# Designing an antibody Fv against a Gimesia DUF559 protein

The target is a DUF559 domain-containing protein from Gimesia: MGLKKAKKKPDLESVFLKIWREVTGLPPPEREVQFHPTRKWRLDFAWLKQRVAVEIQGGTFLKGKTGHSSGVGIQRDCEKGNAATMLGWRVLHFTTQDLRKQPVQCCEQVIDLLNWRFKT

The starting Fv, numbered sequentially along each chain: VH: QVQLVQSGAEVKKPGSSVKVSCKASGGSIKKNAISWVRQAPGQGLEWMGGIFPAIGYTNYAQKFQGRVTITADESTSTAYMELSSLRSEDTAVYYCAREILRVDPGTGRLSFGLEIWGQGTTVTVSS VL: QSALTQPASVSASPGQSITISCTGTSSDIGRYDYVSWYQQHPGKAPKLLIFDVSRRPSGVSHRFSGSKSGNTASLTISGLQAEDEADYYCASKVPNYSKVFGTGTKVTVL

Computed backbone of the complex, before any changes:
């Protein structure tokens, strides 16, 4: 019974995948999907056939890596988002708070997007 | 066949707490979303809150926020509801129930409904 | 979040049909297709009759049917039988994975 090494909290992407699996039972989405013909942008999670994606955005998790509070970081996020939209992607953005406080609703929103086009 | 078996009746004094258990037999509590619902004598059903142990998710009705705590113990397949600062108005039957909460393969959408209910636990709050 | 409104009581003779209304708002019944109905006999736990507005669980009689229009959901019991005498509650999903129940309807079989 030695000292247990401090286990890092799962990253937000692992948290989302666990929620998706346990709530829906559906296959996982593709991860880190490059969607642009020339730029190296990646979508955190993507359902390729439906062109639906999920981006995870945590306040404290974004701090220190991406600089989302800076003007440069915001500009890049807007350019990426606009490019995904122009290429026909529907992208949902979930924060750490969304995943913690309303995980079932997050899954509902993704499922609604996945099914919406096929019903019409 | 999953069954939900609740702990026995309790008589409590005002100001105390009660903790009601709800054991899933024939299955695991971890894969279940469990709701707690109460019914005062001669009154209707009232949703108190719920838990989904597999994702560590708990939600409470605003009326009970701050007085209710819902937990689960996966090793014993048991969910718990604790209500503190009891008053005479908390005299009721307390039910646990399992939520459907699954994707219907035909529609591709989530379904909701309290499909399996415990037998109920009577809590009487009197001086 | 206020309880959903149901009539306090409904009565009919055996063989007749009855309909129980459940009126909410654009934030619950009007927003979601997640209405459920429960039957409760005296001294017993509730039993799920209808979920997702109109779907019946396995083992529930086809005499029970559900529908909704706007902010009002309805449960219809056709071919009323003595054992249908019970209390009936609707419920709806509300935002943030919460639920709200209706006020309840006592059904009396004459």
């Amino acid at each position: 019974m030695g000292l247990k090494k401090a286990k890092k909290k799962p990253d937000l992407e692992s948290v989302f995948l666990k929620i998706w699996r346990e709530v829906t039972g559906l296959p996982p989405p593709e991860r880190e999907v490059q969607f642009h013909p020339t730029r190296k942008w990646r979508l955190d999670f993507a359902w390729l056939k439906q062109r639906v994606a999920v981006e995870i955005q945590g306040g404290t998790f974004l701090k220190g890596k991406t600089g989302h509070s800076s003007g440069v970081g915001i500009q890049r996020d807007c350019e990426k988002g606009n490019a995904a939209t122009m290429l026909g992607w529907r992208v949902l953005h979930f924060t750490t708070q969304d995943l913690r406080k309303q995980p079932v609703q997050c899954c509902e929103q993704v499922i609604d997007l996945l099914n919406w086009r096929f019903k019409t | 066949q999953v069954q939900l078996v609740q702990s026995g009746a309790e008589v409590k004094k005002p100001g105390s707490s009660v903790k009601v258990s709800c054991k899933a037999s024939g299955g695991s509590i971890k894969k279940n979303a469990i709701s707690w619902v109460r019914q005062a004598p001669g009154q209707g059903l009232e949703w108190m809150g719920g838990i989904f142990p597999a994702i560590g998710y708990t939600n409470y009705a605003q009326k009970f926020q701050g007085r209710v705590t819902i937990t689960a113990d996966e090793s014993t397949s048991t969910a718990y509801m604790e209500l503190s600062s009891l008053r005479s108005e908390d005299t009721a039957v307390y039910y646990c129930a399992r939520e459907i909460l699954r994707v219907d393969p035909g529609t591709g959408r989530l379904s909701f409904g309290l499909e399996i209910w415990g037998q109920g636990t009577t809590v009487t709050v009197s001086s | 979040q206020s309880a959903l409104t149901q009539p306090a009581s409904v009565s009919a003779s055996p063989g007749q049909s009855i309909t129980i209304s459940c009126t909410g708002t654009s934030s619950d019944i009007g927003r979601y297709d997640y209405v459920s109905w429960y039957q409760q006999h005296p001294g017993k736990a509730p039993k799920l009759l209808i979920f997702d507005v109109s779907r019946r669980p396995s083992g529930v009689s086809h005499r029970f049917s559900g529908s909704k229009s706007g902010n009002t959901a309805s449960l219809t019991i056709s071919g009323l039988q003595a054992e249908d005498e019970a209390d009936y509650y609707c419920a709806s999903k509300v935002p943030n994975y919460s639920k709200v129940f209706g006020t309840g309807t006592k059904v009396t079989v004459l």

Every structure and binding effect described here is computed rather than measured.

## CDR-H2 and the tip of CDR-H3

Round 1. What follows from F to L at position H:52 and Y to S at position H:57? (H: and L: mark the binder's heavy and light chains; target residues have no prefix.)

Prediction: The modelled interaction gets stronger. H:F52 lies against E22 and V23, whereas leucine meets V104. H:S57 keeps tyrosine's contact with P103, but hydrogen-bonds to the backbone of R100 instead of K101. H:I55 also reaches K18, and L:N96 engages Q102 and the V104 backbone, so the smaller side chains may let neighbors settle closer. This design becomes the template, the best so far, on which new substitutions are made.

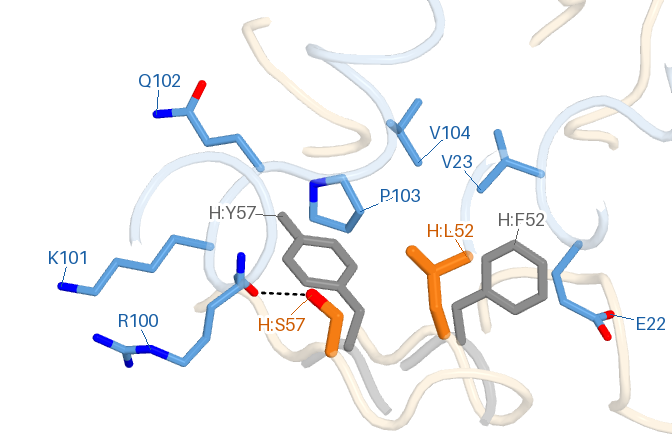
Y to S at H:57 and F to L at H:52 near E22, V23, R100, P103 and V104, with old side chains gray, new ones orange and target residues blue. In every panel, a dashed line is a polar contact in that particular model; the description keeps to bonds found in a majority of the models.

Round 2. How does the template respond to I to Y at position H:55 and G to V at position H:108?

Prediction: The variant ranks far worse and is dropped. In the template, H:I55 nestles among K18, I19, E22 and P103, and the H:G108 backbone hydrogen-bonds to N115. The variant cannot be placed reliably on the target, so crowding by tyrosine is only a guess.

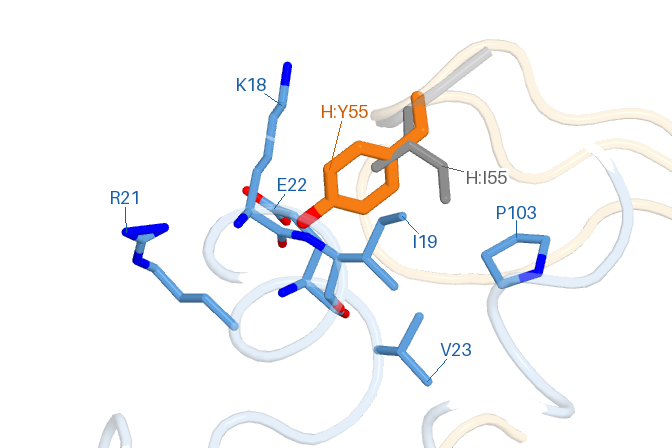
I to Y at H:55, laid onto the template's pose, among K18, I19, E22 and P103.

Round 3. What about V to A at position H:103 with G to S at position H:108?

Prediction: Predicted affinity falls, and the template stays. Alanine still touches T24 and L26, and serine keeps the backbone bond to N115, which H:T107 now also bonds. However, the H:R109 salt bridge to D112 disappears, as does packing by H:L52 and H:S57. Alanine may fill its hydrophobic patch less well.

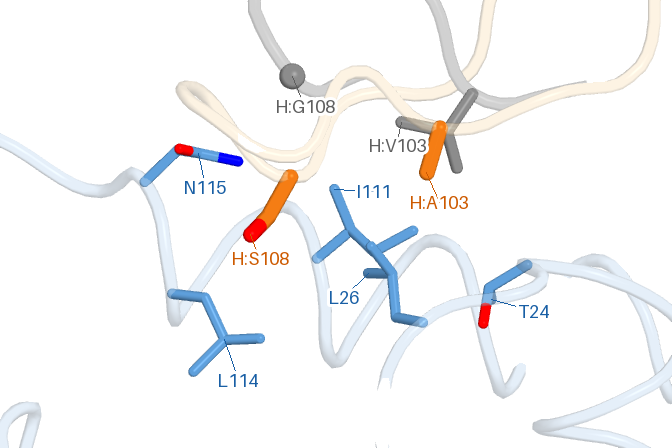
V to A at H:103 and G to S at H:108, beside T24, L26 and N115.

## The loops facing V104 to N115

Round 4. What comes of K to H at position H:30 and K to N at position L:93?

Prediction: The ranking is about the same, and neither substitution is kept. Either residue at H:30 only grazes E22. Asparagine gives up the L:K93 salt bridge to E108, and several contacts with V104 vanish. L:Y34 now packs against E108 and hydrogen-bonds to it, which may compensate.

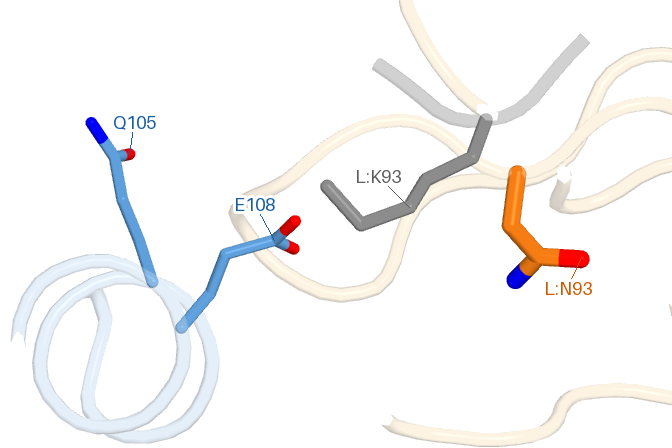
K to N at L:93, with Q105 and E108.

Round 5. Where do L to I at position H:101 and G to D at position H:108 lead?

Prediction: This is expected to be a far weaker binder, and it is set aside. The template's H:L101 rests on V104 and H:G108 bonds to N115, but the variant has no dependable pose to compare. Isoleucine's branching near the backbone, or aspartate's charge beside a helix bearing E108 and D112, could be responsible.

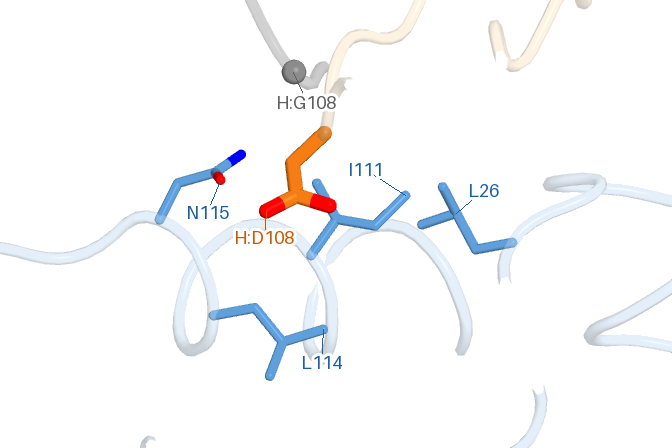
G to D at H:108, laid onto the template's pose, near L26, I111 and N115.

Round 6. How do G to L at position H:108 and Y to G at position L:97 fare?

Prediction: The modelled interaction gets weaker, so the template stands. Leucine retains the backbone bond to N115 and adds contact with L26, but glycine removes the ring that covers V104. The pose shifts: H:L52 gains V23, while H:I55 leaves K18 and I19 and H:S57 leaves P103. The missing ring may have helped orient the Fv.

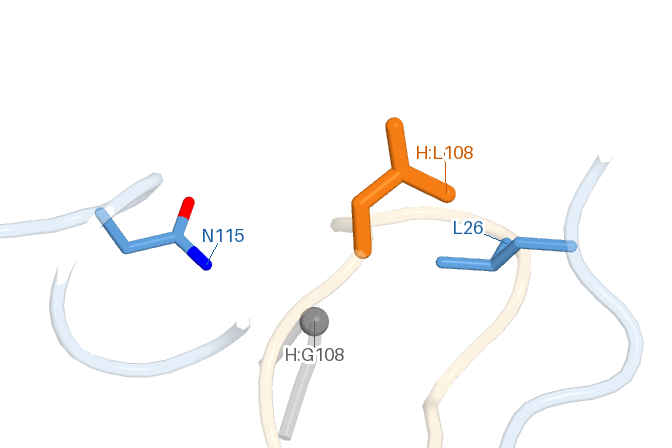
G to L at H:108, with L26 and N115.

Round 7. What is the effect of R to P at position H:109 and F to N at position H:112?

Prediction: Predicted affinity falls sharply, and both are discarded. H:R109 supplies the salt bridge to D112, and H:F112 lies against V104 and E108. No trustworthy pose emerges for the variant, plausibly because it loses a charge and an aromatic surface while proline constrains the loop.

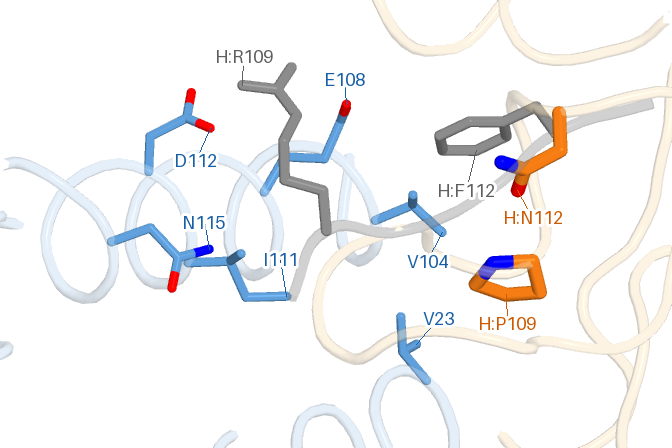
R to P at H:109 and F to N at H:112, laid onto the template's pose, near V104, E108 and D112.

## The Q102 to E108 stretch

Round 8. What happens with Y to H at position L:34 and N to D at position L:96?

Prediction: The design ranks better and becomes the template. Position L:34 only brushes E108 either way. Like asparagine, L:D96 touches Q102 and V104 and hydrogen-bonds to the backbone of V104 and Q105; it adds P103, though its own backbone bond to Q105 goes. L:P95 gains Q105, while H:L52 and L:Y97 lose V104. A helix begins here, and its exposed backbone NH groups should suit a negative side chain, although aspartate is not tested alone.

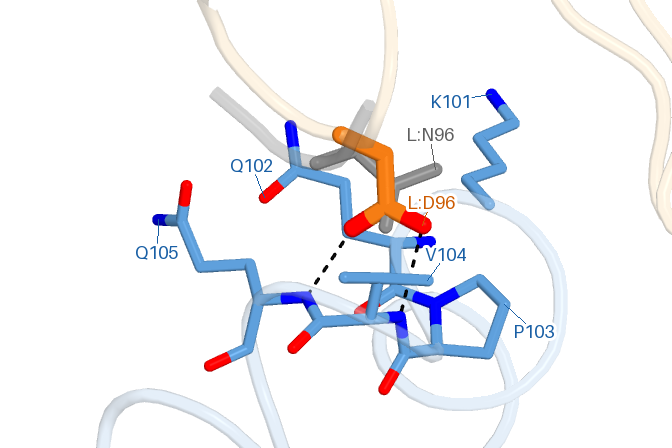
N to D at L:96, beside Q102, P103, V104 and Q105.

Round 9. How about S to Y at position H:57 and D to V at position L:96?

Prediction: Predicted affinity holds roughly level, and the template is retained. Tyrosine keeps P103 and adds packing against K101 and a bond to its backbone. Valine, whose side chain cannot hydrogen-bond, keeps only Q102. A gain at one site may offset a loss at the other.

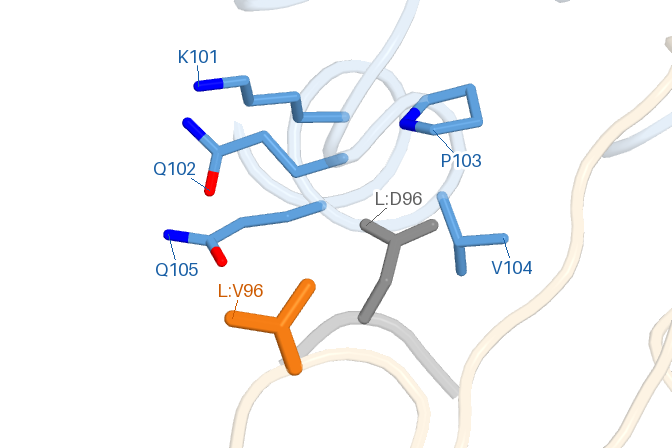
D to V at L:96, alongside K101 through Q105.

Round 10. What do F to Y at position H:112 and Y to M at position L:32 do?

Prediction: The modelled interaction is essentially unchanged, and neither is carried forward. H:Y112 preserves the ring's contacts with V104 and E108 and adds a hydrogen bond to E108, while methionine loses a glancing contact with Q105. The new bond may merely replace one with water.

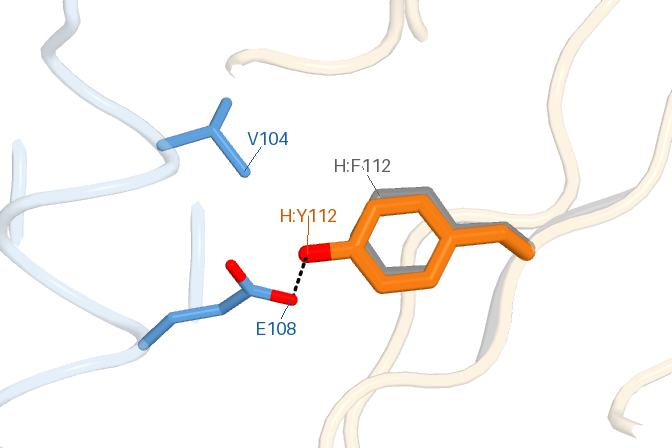
F to Y at H:112, with V104 and E108.

## The T24 and L26 patch and the loops around P103

Round 11. What results from V to I at position H:103 and G to R at position H:108?

Prediction: Predicted affinity rises, and both enter the template. Isoleucine touches T24 and L26 as valine does, and arginine keeps the backbone bond to N115. H:L110 loses V23 and L:P95 loosens from Q105, so the contacts do not explain the gain. Fuller hydrophobic packing or attraction to the acidic helix might contribute.

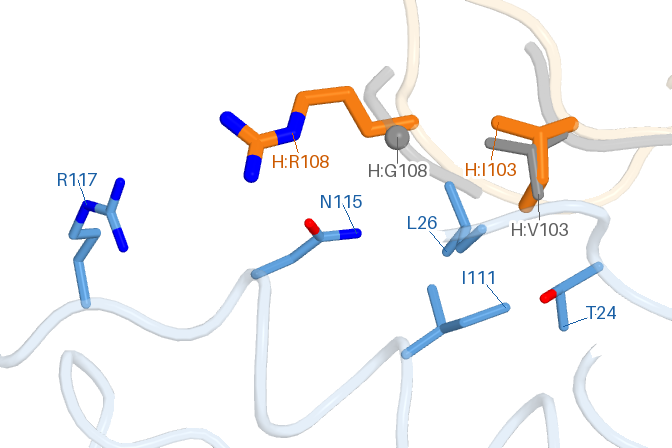
V to I at H:103 and G to R at H:108, near T24, L26, I111 and N115.

Round 12. How do A to Q at position H:54 and I to N at position H:103 compare with the template?

Prediction: The modelled interaction gets much weaker, and the pair is dropped. Glutamine keeps alanine's contacts with K18 and E22. Asparagine still touches L26 but trades packing on T24 for a bond to its backbone. H:R108 gains L26 yet loses N115, and contacts from H:I55 to K18 and L:D96 to P103 go. Burying a polar group at H:103 may cost more than its bond repays.

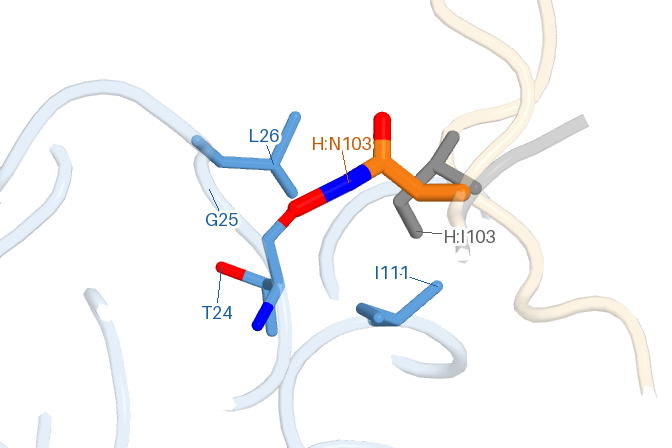
I to N at H:103, with T24, G25, L26 and I111.

Round 13. What follows from P to L at position L:95 and D to W at position L:96?

Prediction: The variant is expected to be a weaker binder and is not adopted. Leucine meets Q105 more fully than proline does. Tryptophan touches Q102 and bonds to Q105 through its own backbone, but loses aspartate's packing on P103 and V104 and its bonds to the target backbone, a likely source of the decline.

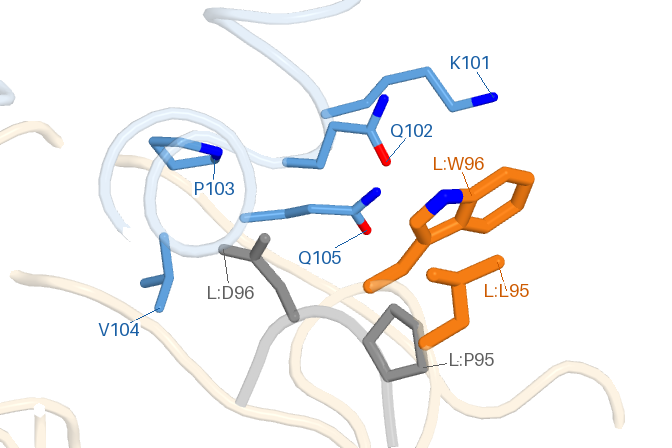
D to W at L:96 and P to L at L:95, beside K101 through Q105.

Round 14. What about L to T at position H:101 with P to A at position L:95?

Prediction: It ranks worse, leaving the template in place. Threonine gives up leucine's contact with V104 and only skims V23, while alanine loses proline's faint contacts with Q102 and Q105. Threonine is probably too short and polar to replace leucine here.

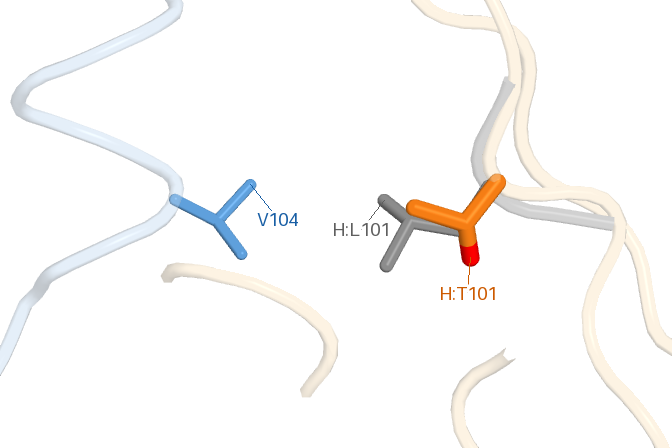
L to T at H:101, with V104.

Round 15. Where do I to R at position H:55 and L to I at position H:101 lead?

Prediction: Predicted affinity falls steeply, and neither is kept. Arginine retains I19 but leaves K18, E22 and P103, and neighboring H:A54 loses E22. H:I101 only grazes V23 and V104. New contacts from H:S57 to R100 and H:I103 to I111 apparently cannot make up for two loosened sites.

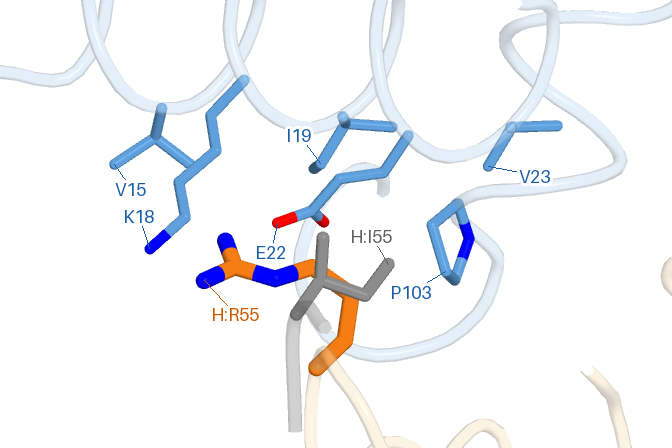
I to R at H:55, among K18, I19, E22 and P103.

## The whole interface

The best design is the template from round 11, which ranks far better than the start: VH: QVQLVQSGAEVKKPGSSVKVSCKASGGSIKKNAISWVRQAPGQGLEWMGGILPAIGSTNYAQKFQGRVTITADESTSTAYMELSSLRSEDTAVYYCAREILRIDPGTRRLSFGLEIWGQGTTVTVSS VL: QSALTQPASVSASPGQSITISCTGTSSDIGRYDHVSWYQQHPGKAPKLLIFDVSRRPSGVSHRFSGSKSGNTASLTISGLQAEDEADYYCASKVPDYSKVFGTGTKVTVL

It carries H:L52, H:S57, H:I103, H:R108, L:H34 and L:D96, and its interface is predicted with confidence.

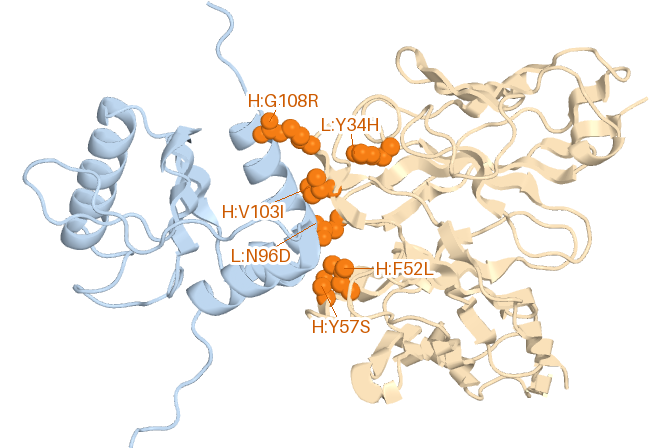
The final complex, with the target pale blue, the binder pale orange and side chains that differ from the start as orange spheres.

Because substitutions come in pairs, preferences at single positions are inferences. The predictions favor hydrophobic side chains of fitting shape: isoleucine at H:55 against I19 and P103, leucine at H:101 and an aromatic ring at H:112 against V104, and isoleucine at H:103 against T24 and L26, with H:L110 covering I111.

Around these, they favor a small hydrogen-bond acceptor such as aspartate at L:96, facing the V104 and Q105 backbone. The best model also bonds the H:R108 backbone to N115 and keeps salt bridges from H:K31 to E22, H:R109 to D112 and L:K93 to E108, though the last appears replaceable.

The predictions argue against tyrosine or arginine at H:55, isoleucine or threonine at H:101, tiny or polar residues at H:103, tryptophan at L:96, glycine at L:97, and removing the H:109 charge together with the H:112 ring.